A nanobody against a pterin diphosphokinase, one design at a time

A tryptophan on a loop of our target is the landmark of this site, and several side chains of the starting nanobody gather around it. The target is 2-amino-4-hydroxy-6-hydroxymethyldihydropteridine diphosphokinase, a folate pathway enzyme, from an unclassified Pseudoclavibacter. Every structure and binding effect we discuss is computed, and none is measured.

Here is the target: MNENSQPSASRAAVIALGSNLGDTGATLQAAVRDLGATAGITVERMSRIHETVAVSLDGPDPSRPRFANAVALISTTLEPLPLLHALQAIEQRHHRRRDVRWGDRTLDLDIVDIPGVRLQTAELTVPHVRAAERDFVLAPWAEIDPTATLSGTPIVELLARVRSEGQES

And here is the starting nanobody: EVQLVESGGGVVQPGGSLRLSCAASGSDFRYNDMAWYRQAPGKQRELVALIYRSGGTDSADSVKGRFTISRVNAKDTVYLQMNSLRPEDTALYYCYMREGFFGVLLDYWGQGTLVTVSS

Modelled complex:
């Protein structure tokens, strides 16, 4: 009776972190600690925190608080939907711990990709439907994993594409 | 094209109840925060209740205990259950959707549904 070590029970995942309310750097650091404290999640790497101008319907919007964005690479034994629920529980804790005025985002935790997984259900799509569209995710991801691919395309190529198409106006 | 369509408004006596619905389309509802705002004649639009994509909620002090916001992601719909209605709740009620992802904040508004509480 042979057991594989955890190949089917442990897998990589790419998590995007974002915040534009309050002390955003402290918020993202706390969120990473919460990720690492979650049963079934190990944080392997975290990018630096990137600050960006929030983007509204009319383009960059400096009247909004700036976003802090980062990417974390994790190992997880959680299946995709339980992983999503764990991220949502962390988000909810940050709402309850803060006196939040609605209009900006206290904390967003998104599953960007789970390599080798393709899902499209009512609750969760993997890869994230917008994963290839934003340098706010692709840049910090490429920083910590420059050889990564998304659906077979190198993320550094996706990043270059987004930057050439989304030049600032 | 993103659309928000409200329904359920009407005329009701004080103490009565109404349930508002807002059906969203043209966006991936799962990633969106939702809210209800209202605007009484001659007044500024004000937040009534909100619900985060993760399910957390909050509401204005003036409606706490009387109004409950909820969402059903499988139906792309947010609801506002309004109980113990008062004349001062009379307003045009707007559905609001915040699509946010990776530093992008897109705000969408419905056309509104009228609630009248008359004695």
């Amino acid at each position: 009776m042979n057991e594989n070590s955890q190949p089917s029970a442990s897998r990589a995942a790419v998590i995007a972190l974002g915040s534009n309310l309050g002390d955003t750097g402290a918020t993202l650091q706390a969120a990473v600690r919460d990720l690492g404290a979650t049963a079934g999640i190990t944080v392997e790497r975290m990018s630096r925190i990137h600050e960006t101008v929030a983007v509204s319907l009319d383009g960059p919007d400096p009247s909004r608080p700036r976003f802090a964005n980062a990417v974390a690479l994790i190992s997880t034994t959680l299946e995709p939907l339980p992983l999503l629920h764990a991220l949502q529980a962390i988000e909810q804790r940050h709402h309850r711990r803060r006196d939040v005025r609605w209009g900006d985002r206290t904390l967003d935790l998104d599953i960007v990709d789970i390599p080798g997984v393709r899902l499209q259900t009512a609750e969760l799509t993997v890869p994230h439907v917008r994963a290839a569209e934003r340098d706010f995710v692709l840049a910090p991801w490429a920083e910590i994993d420059p050889t990564a691919t998304l659906s077979g395309t190198p993320i550094v190529e996706l990043l270059a594409r987004v930057r050439s198409e989304g030049q600032e106006s | 094209e993103v659309q928000l369509v409200e329904s359920g408004g009407g005329v009701v006596q004080p103490g009565g109840s109404l349930r508002l619905s807002c059906a969203a389309s043209g966006s991936d509802f799962r990633y969106n925060d939702m809210a209800w705002y209202r605007q009484a004649p001659g007044k500024q639009r004000e937040l009534v209740a909100l619900i985060y994509r993760s399910g957390g909620t909050d509401s204005a002090d003036s409606v706490k205990g009387r109004f409950t916001i909820s969402r059903v992601n499988a139906k792309d719909t947010v609801y506002l259950q309004m109980n113990s209605l008062r004349p001062e709740d009379t307003a045009l009620y707007y559905c609001y959707m915040r699509e946010g992802f990776f530093g992008v904040l897109l705000d969408y508004w419905g056309q509104g549904t009228l609630v009248t509480v008359s004695s």

We number each chain sequentially, without an antibody scheme. The landmark is the target's Trp102, and the site also includes acids (Glu91, Asp108, Asp110) and arginines (Arg64, Arg105, Arg130, Arg134). Every change is made in the binder and judged against the running best, initially the starting sequence.

We begin with S54E, in CDR2, which according to the structural model leaves binding about the same. The serine rests against the target's Gln88 and Gln92, with a backbone hydrogen bond to the latter. Glutamate keeps the packing and bonds to the target's His95 instead, but sits near its negative Glu91. Gain and cost may cancel, and the serine stays.

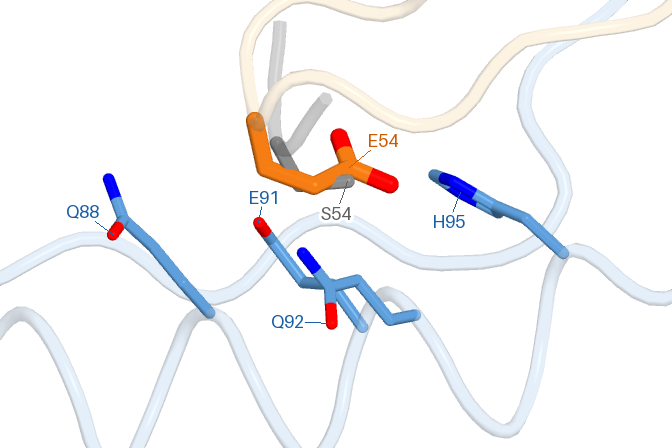
S54E, with the old side chain gray, the new one orange, and the target's Gln88, Glu91, Gln92 and His95 blue. In every panel, a dashed line is a polar contact in that particular model; a bond that most other predictions lack is treated as absent in the text.

Once R53N is made next door, the predicted interaction is severely undermined. The arginine forms salt bridges with the target's Glu91, Asp108 and Asp110 and hydrogen-bonds to its Leu109 backbone. Asparagine holds no lasting contact, presumably lacking both the reach and the charge for this acidic cluster. We keep the arginine.

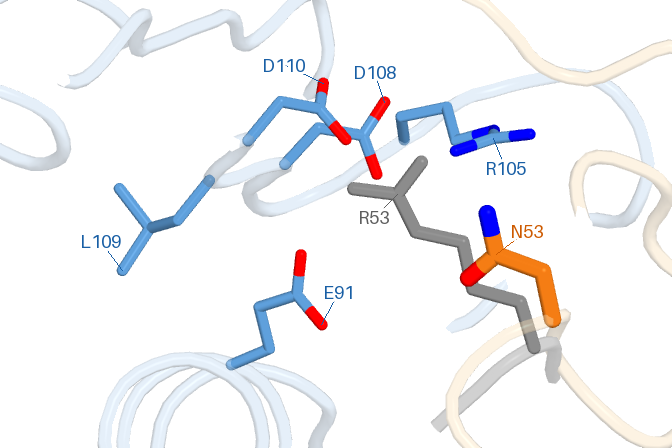
R53N with the target's Glu91, Arg105, Asp108, Leu109 and Asp110.

Now consider G100K/F101M/V104S, in CDR3: predicted affinity improves. Where glycine only grazes the target's Arg105, lysine bonds to that residue's backbone and to Asn20, packs on Phe67, and takes over the Asp108 salt bridge from the binder's Arg53. Methionine adds the target's His128 to the phenylalanine's contact with Arg130, while serine loosens the valine's packing on its Val55 and Arg134. Another positive charge among the acids is a plausible explanation, but no change is tested alone. This becomes the running best.

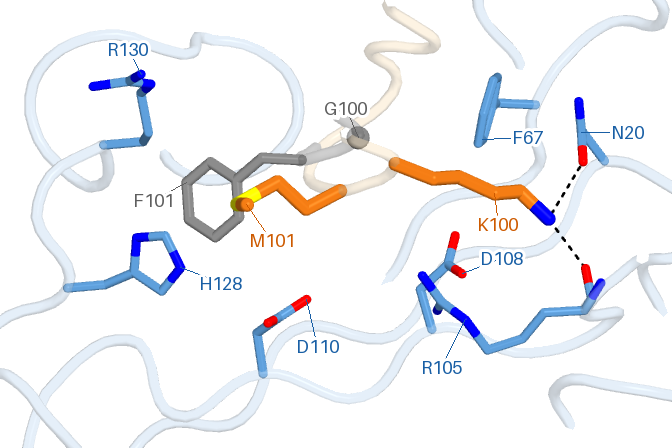
G100K and F101M with the target's Asn20, Phe67, Arg105, Asp108, His128 and Arg130.

According to the model, G103K, in the same loop, decreases binding. The backbone hydrogen bond to the target's Val55 survives, and lysine adds packing on its Val55, Phe67 and Phe136, while the binder's Leu105 loses touch with that Phe67. A long, charged side chain may be unwelcome in these greasy surroundings. Glycine stays.

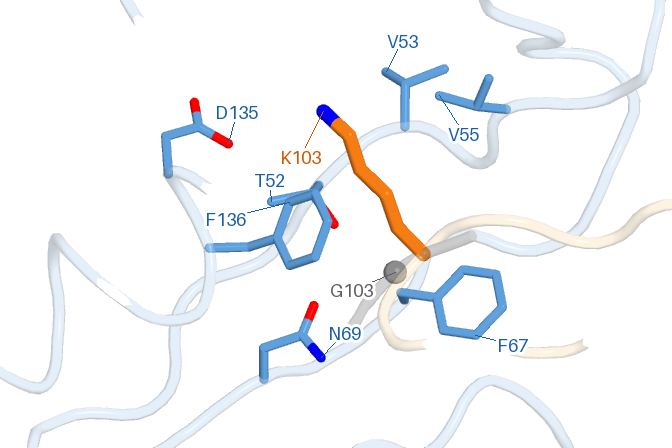
G103K with the target's Val55, Phe67 and Phe136.

With R53Y, the modelled interaction is greatly weakened. Tyrosine hydrogen-bonds to the target's Glu91 and packs on its Arg105, but the salt bridges to Glu91 and Asp110 are gone. The binder's Lys100 picks up the target's Glu91 and Leu109, evidently without making up the loss. Bulk seems no substitute for charge, so we drop this design.

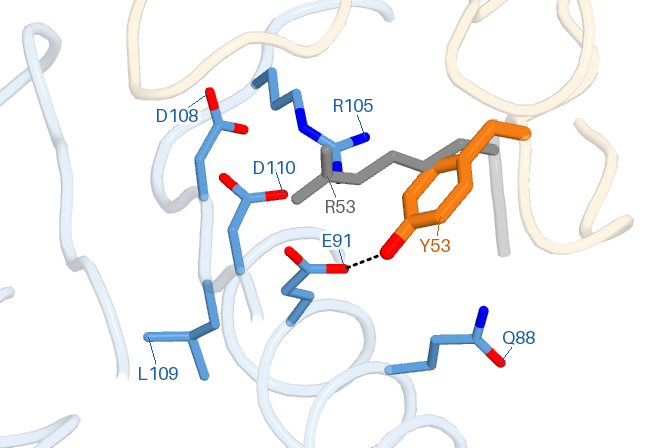
R53Y with the target's Glu91, Arg105, Leu109 and Asp110.

Take D33L, in CDR1: predicted affinity falls sharply. The aspartate forms a salt bridge with the target's Arg105, and with leucine the model cannot place the binder reliably. We have no new contacts to read, but can infer that this charge pair helps position the nanobody. The aspartate remains.

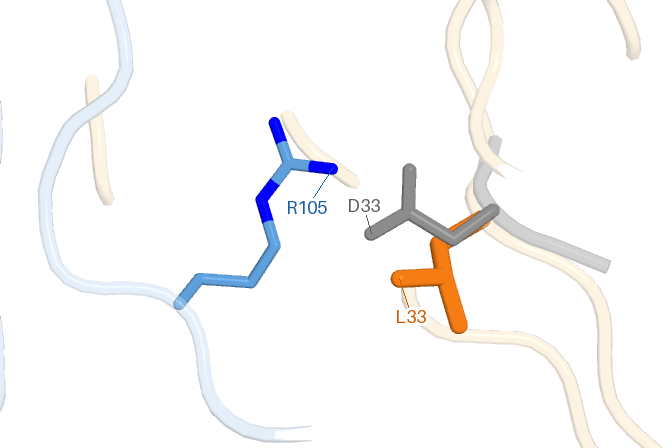
D33L with the target's Arg105.

The model has Y52D/R53E/L106Y decreasing binding by a wide margin. Beforehand, the binder's Tyr52 touches the target's His95 and Arg105, its Arg53 engages the acids, and its Leu106 lies on the target's Ser56 and Leu57. Afterwards, no dependable arrangement emerges. Bringing negative charges toward an acidic cluster is a likely culprit, though we cannot separate the changes. None is kept.

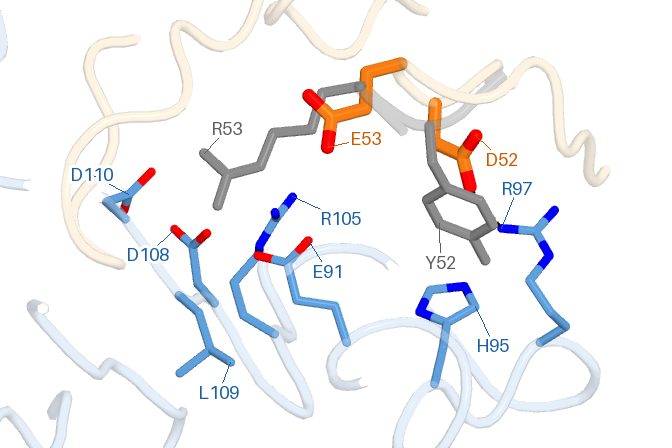
R53E and Y52D with the target's Glu91, His95, Arg105, Asp108 and Asp110.

Once L105E is made in CDR3, the predicted interaction is strengthened. Leucine packs on the target's Arg64 and Phe67. Glutamate keeps the backbone bond to the target's Val55, forms a salt bridge and a backbone hydrogen bond with Arg64, and reaches Asn20. The binder's Arg98 also trades an unfavorable neighbor, the target's Arg64, for another, Arg105. Pairing with Arg64 appears to be worth more than leaning on it, and this is our new running best.

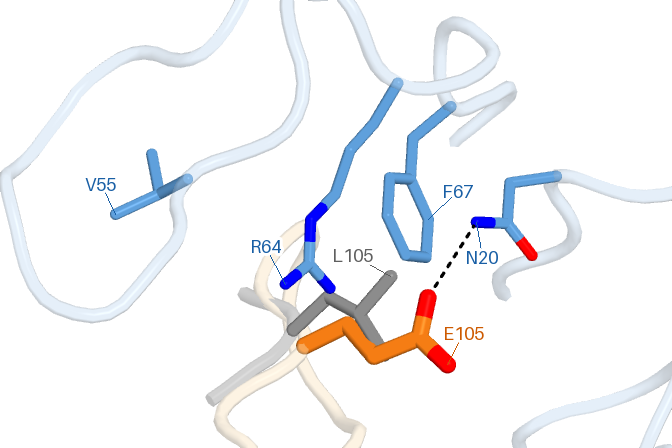
L105E with the target's Asn20, Val55, Arg64 and Phe67.

As for G56V, in CDR2, predicted affinity stays much as it is. Glycine scarcely reaches the target's Gln92 and Arg96, and valine settles against Gln92. That extra packing, probably at the rim of the interface, seems to count for little. We stay with glycine.

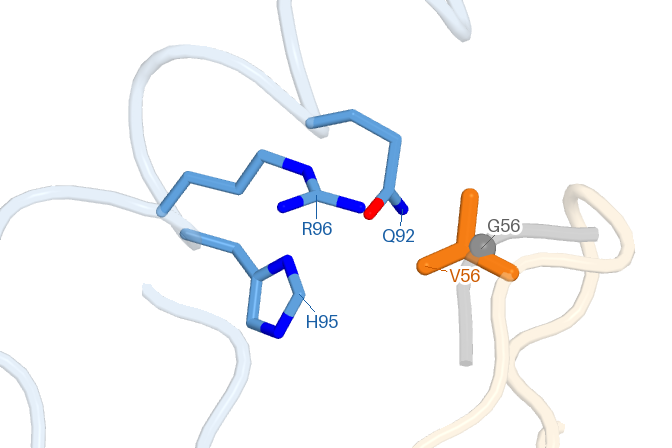
G56V with the target's Gln92, His95 and Arg96.

According to the model, D28V, in CDR1, greatly decreases binding. The aspartate only brushes the target's Val129, and valine only brushes Val129 and Arg130, so the direct contacts don't explain the drop. The acid might support the loop's shape or offer longer-range attraction to the target's arginines. We retain it.

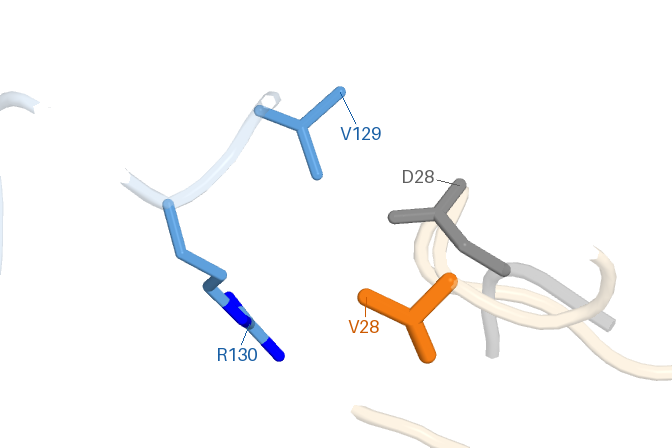
D28V with the target's Val129 and Arg130.

When Y52V/G103E/S104E is made, the computed interaction is heavily undermined. Tyrosine lies along the target's His95, Gly103 and Arg105 and bonds to the backbone of its Gly103 and Asp104; valine keeps only the Arg105 contact. The binder's new Glu103 packs on the target's Val55 and Phe136, and its Glu104 gains a salt bridge with Arg134. Losing the ring or putting charge in a greasy spot could each outweigh that gain. We discard the set.

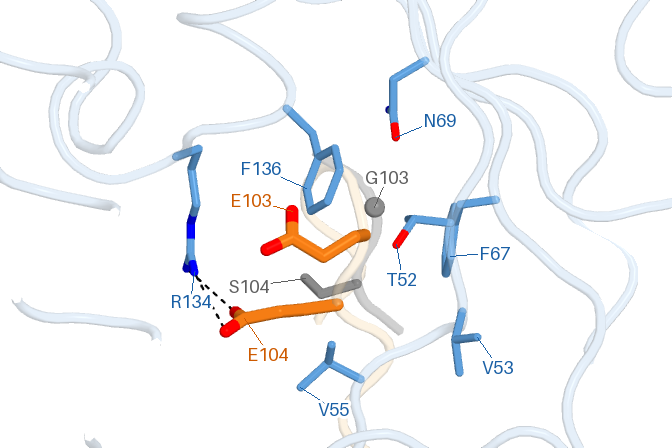
G103E and S104E with the target's Val55, Phe67, Arg134 and Phe136.

Consider R53D/R98T/Y108F: predicted affinity is far weaker. This removes the binder's arginine from the acidic cluster, along with the Arg98 that bonds to the target's Gly103 backbone, and takes the hydroxyl off the ring resting on the target's Leu57. The model finds no trustworthy placement. That fits the other losses of the binder's Arg53, although all three changes may contribute. The running best stands.

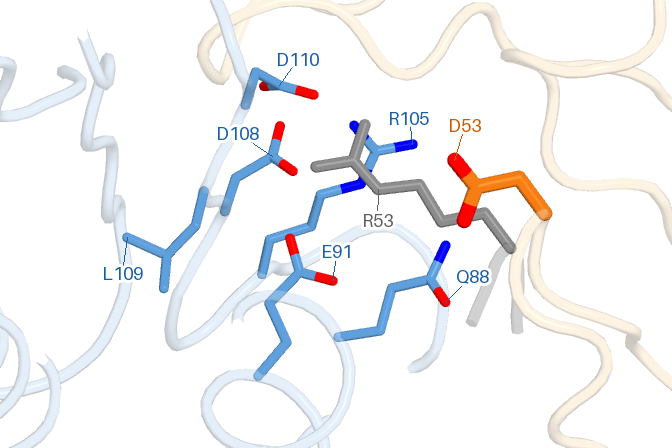
R53D with the target's Glu91, Arg105, Asp108 and Asp110.

In the model, L50I/Y52N/G56L, all in CDR2, decreases binding substantially. Position 50 shifts from the target's Gly103 to its Trp102, and the new leucine at 56 reaches its His95. Asparagine at 52 keeps the target's Arg105 and the Gly103 backbone bond, but loses His95 and the Asp104 bond. The missing tyrosine is again a suspect, though not an isolated one, and we carry nothing forward.

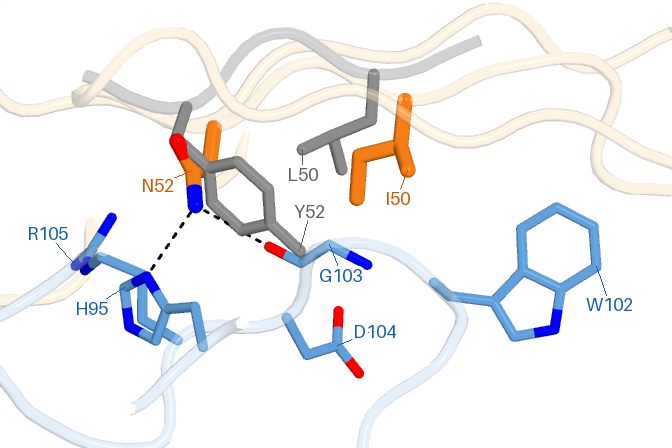
Y52N and L50I with the target's His95, Trp102, Gly103, Asp104 and Arg105.

Once R30S is made in CDR1, the interaction is predicted to strengthen. Arginine stretches over the target's Glu123, Leu124 and Thr125, whereas serine touches only Glu123 and bonds to its backbone. Meanwhile the binder's Asp28 gains a salt bridge with the target's Arg130, and its Tyr31 bonds to the target's Val129 backbone. The shorter side chain may let the whole loop seat better. This becomes the running best.

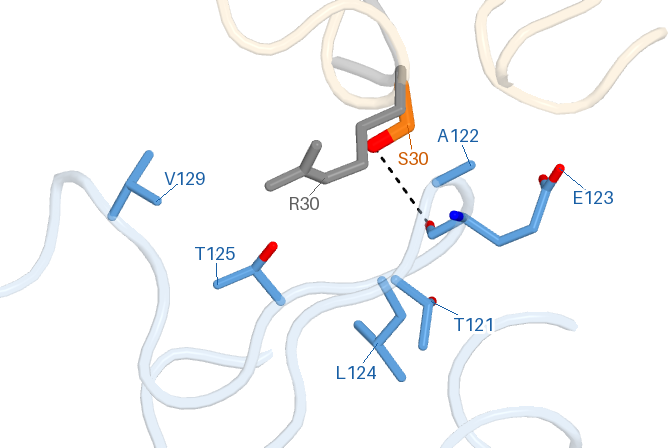
R30S with the target's Glu123, Leu124, Thr125 and Val129.

With F102L, in CDR3, predicted affinity is essentially unchanged. Phenylalanine sits among the target's Ala16, Asp110, Val112, His128, Arg130, Arg134 and Val137. Leucine gives up Ala16 and Val112 but keeps the rest, suggesting that this pocket can take hydrophobic bulk without a ring. Phenylalanine stays.

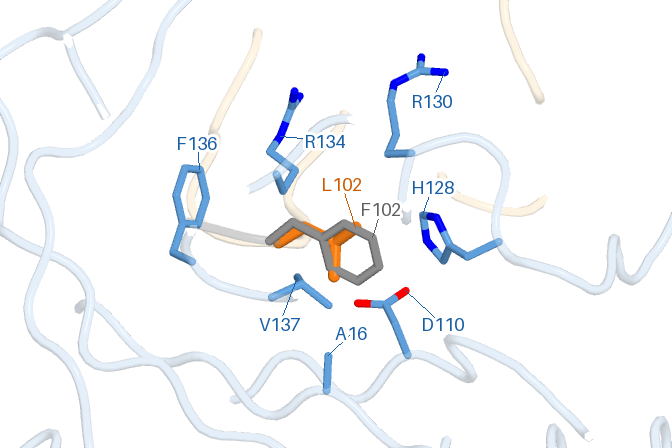
F102L with the target's Ala16, Asp110, His128, Arg130, Arg134 and Val137.

According to the model, S104P, also in CDR3, sharply decreases binding. Serine now packs on the target's Val55, while proline has no stable partner. The binder shifts, and its CDR1 loses hydrogen bonds to the target's Glu123 and Val129. Proline's restricted backbone probably distorts this stretch, so we keep serine.

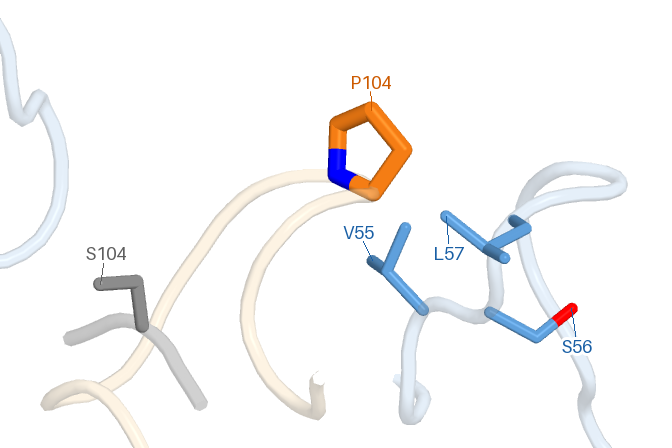
S104P, with the old binder laid onto the new pose, beside the target's Val55, Ser56 and Leu57.

Once G103S is made, the predicted interaction is roughly preserved. Serine keeps glycine's backbone bond to the target's Val55, adds hydrogen bonds to its Thr52 and Asn69, and packs on its Phe67 and Phe136. A small, neutral side chain seems to fit where lysine does not, but the added contacts bring no clear gain. We keep glycine.

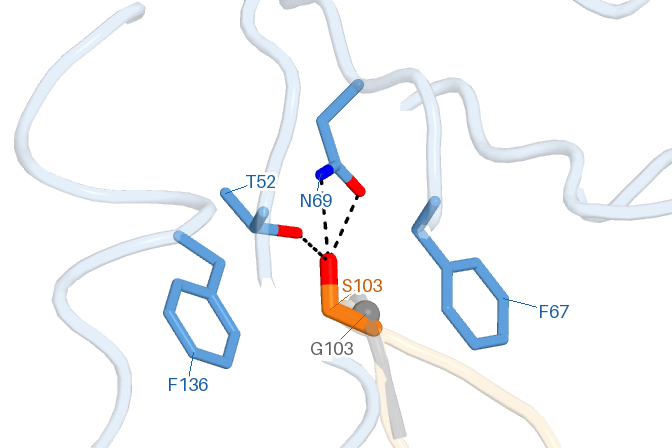
G103S with the target's Thr52, Phe67, Asn69 and Phe136.

Take F102M/G103N/E105S: predicted affinity drops steeply. Methionine loses the target's Ala16, Val112 and Arg130 while gaining Phe136, and asparagine makes the contacts we just saw with serine. At the binder's position 105, serine loses both the salt bridge to the target's Arg64 and the backbone bond to its Val55. Those losses are plausible causes, but the blame cannot be divided. The running best stands.

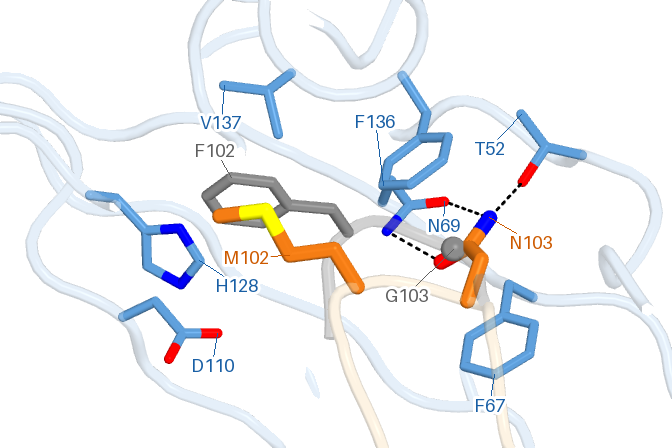
F102M and G103N with the target's Thr52, Phe67, Asn69, Asp110, His128, Phe136 and Val137.

The overall best therefore carries R30S/G100K/F101M/V104S/L105E. It is predicted to bind far better than the starting nanobody, and the model is confident of its interface.

Its sequence is: EVQLVESGGGVVQPGGSLRLSCAASGSDFSYNDMAWYRQAPGKQRELVALIYRSGGTDSADSVKGRFTISRVNAKDTVYLQMNSLRPEDTALYYCYMREKMFGSELDYWGQGTLVTVSS

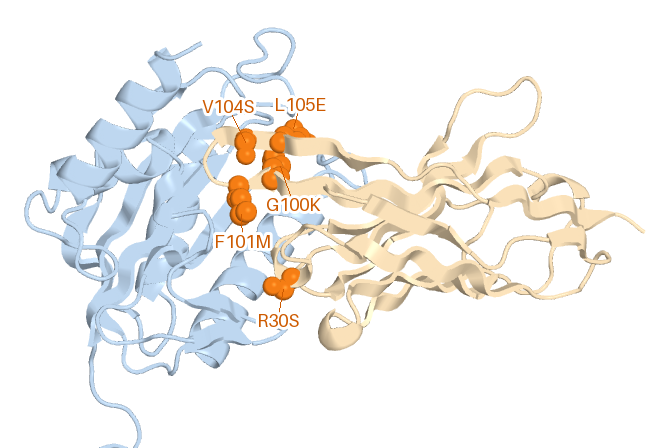
The final complex, with the target pale blue, the binder pale orange, and side chains that differ from the start as orange spheres.

So what does this target want? The predictions favor matched charges: the binder's Arg53 facing the target's Glu91 and Asp110, its Asp33 facing Arg105, and its Glu105 facing Arg64. They also favor aspartate at binder position 28, near the target's Arg130, with a short serine at 30. Lysine at 100, facing the target's Asp108, is favored as part of a set with the binder's Met101 and Ser104.

For shape, they favor phenylalanine or leucine at binder position 102, and glycine or serine at 103, where the backbone pairs with the target's Val55. Tyrosine at 52, along the loop bearing the target's Trp102, looks worth keeping, though it is never changed alone. Binder positions 54 and 56 show some tolerance. What the predictions tell us to avoid is removing the binder's charge at 28, 33 or 53, putting a long charged side chain at 103, or placing proline at 104.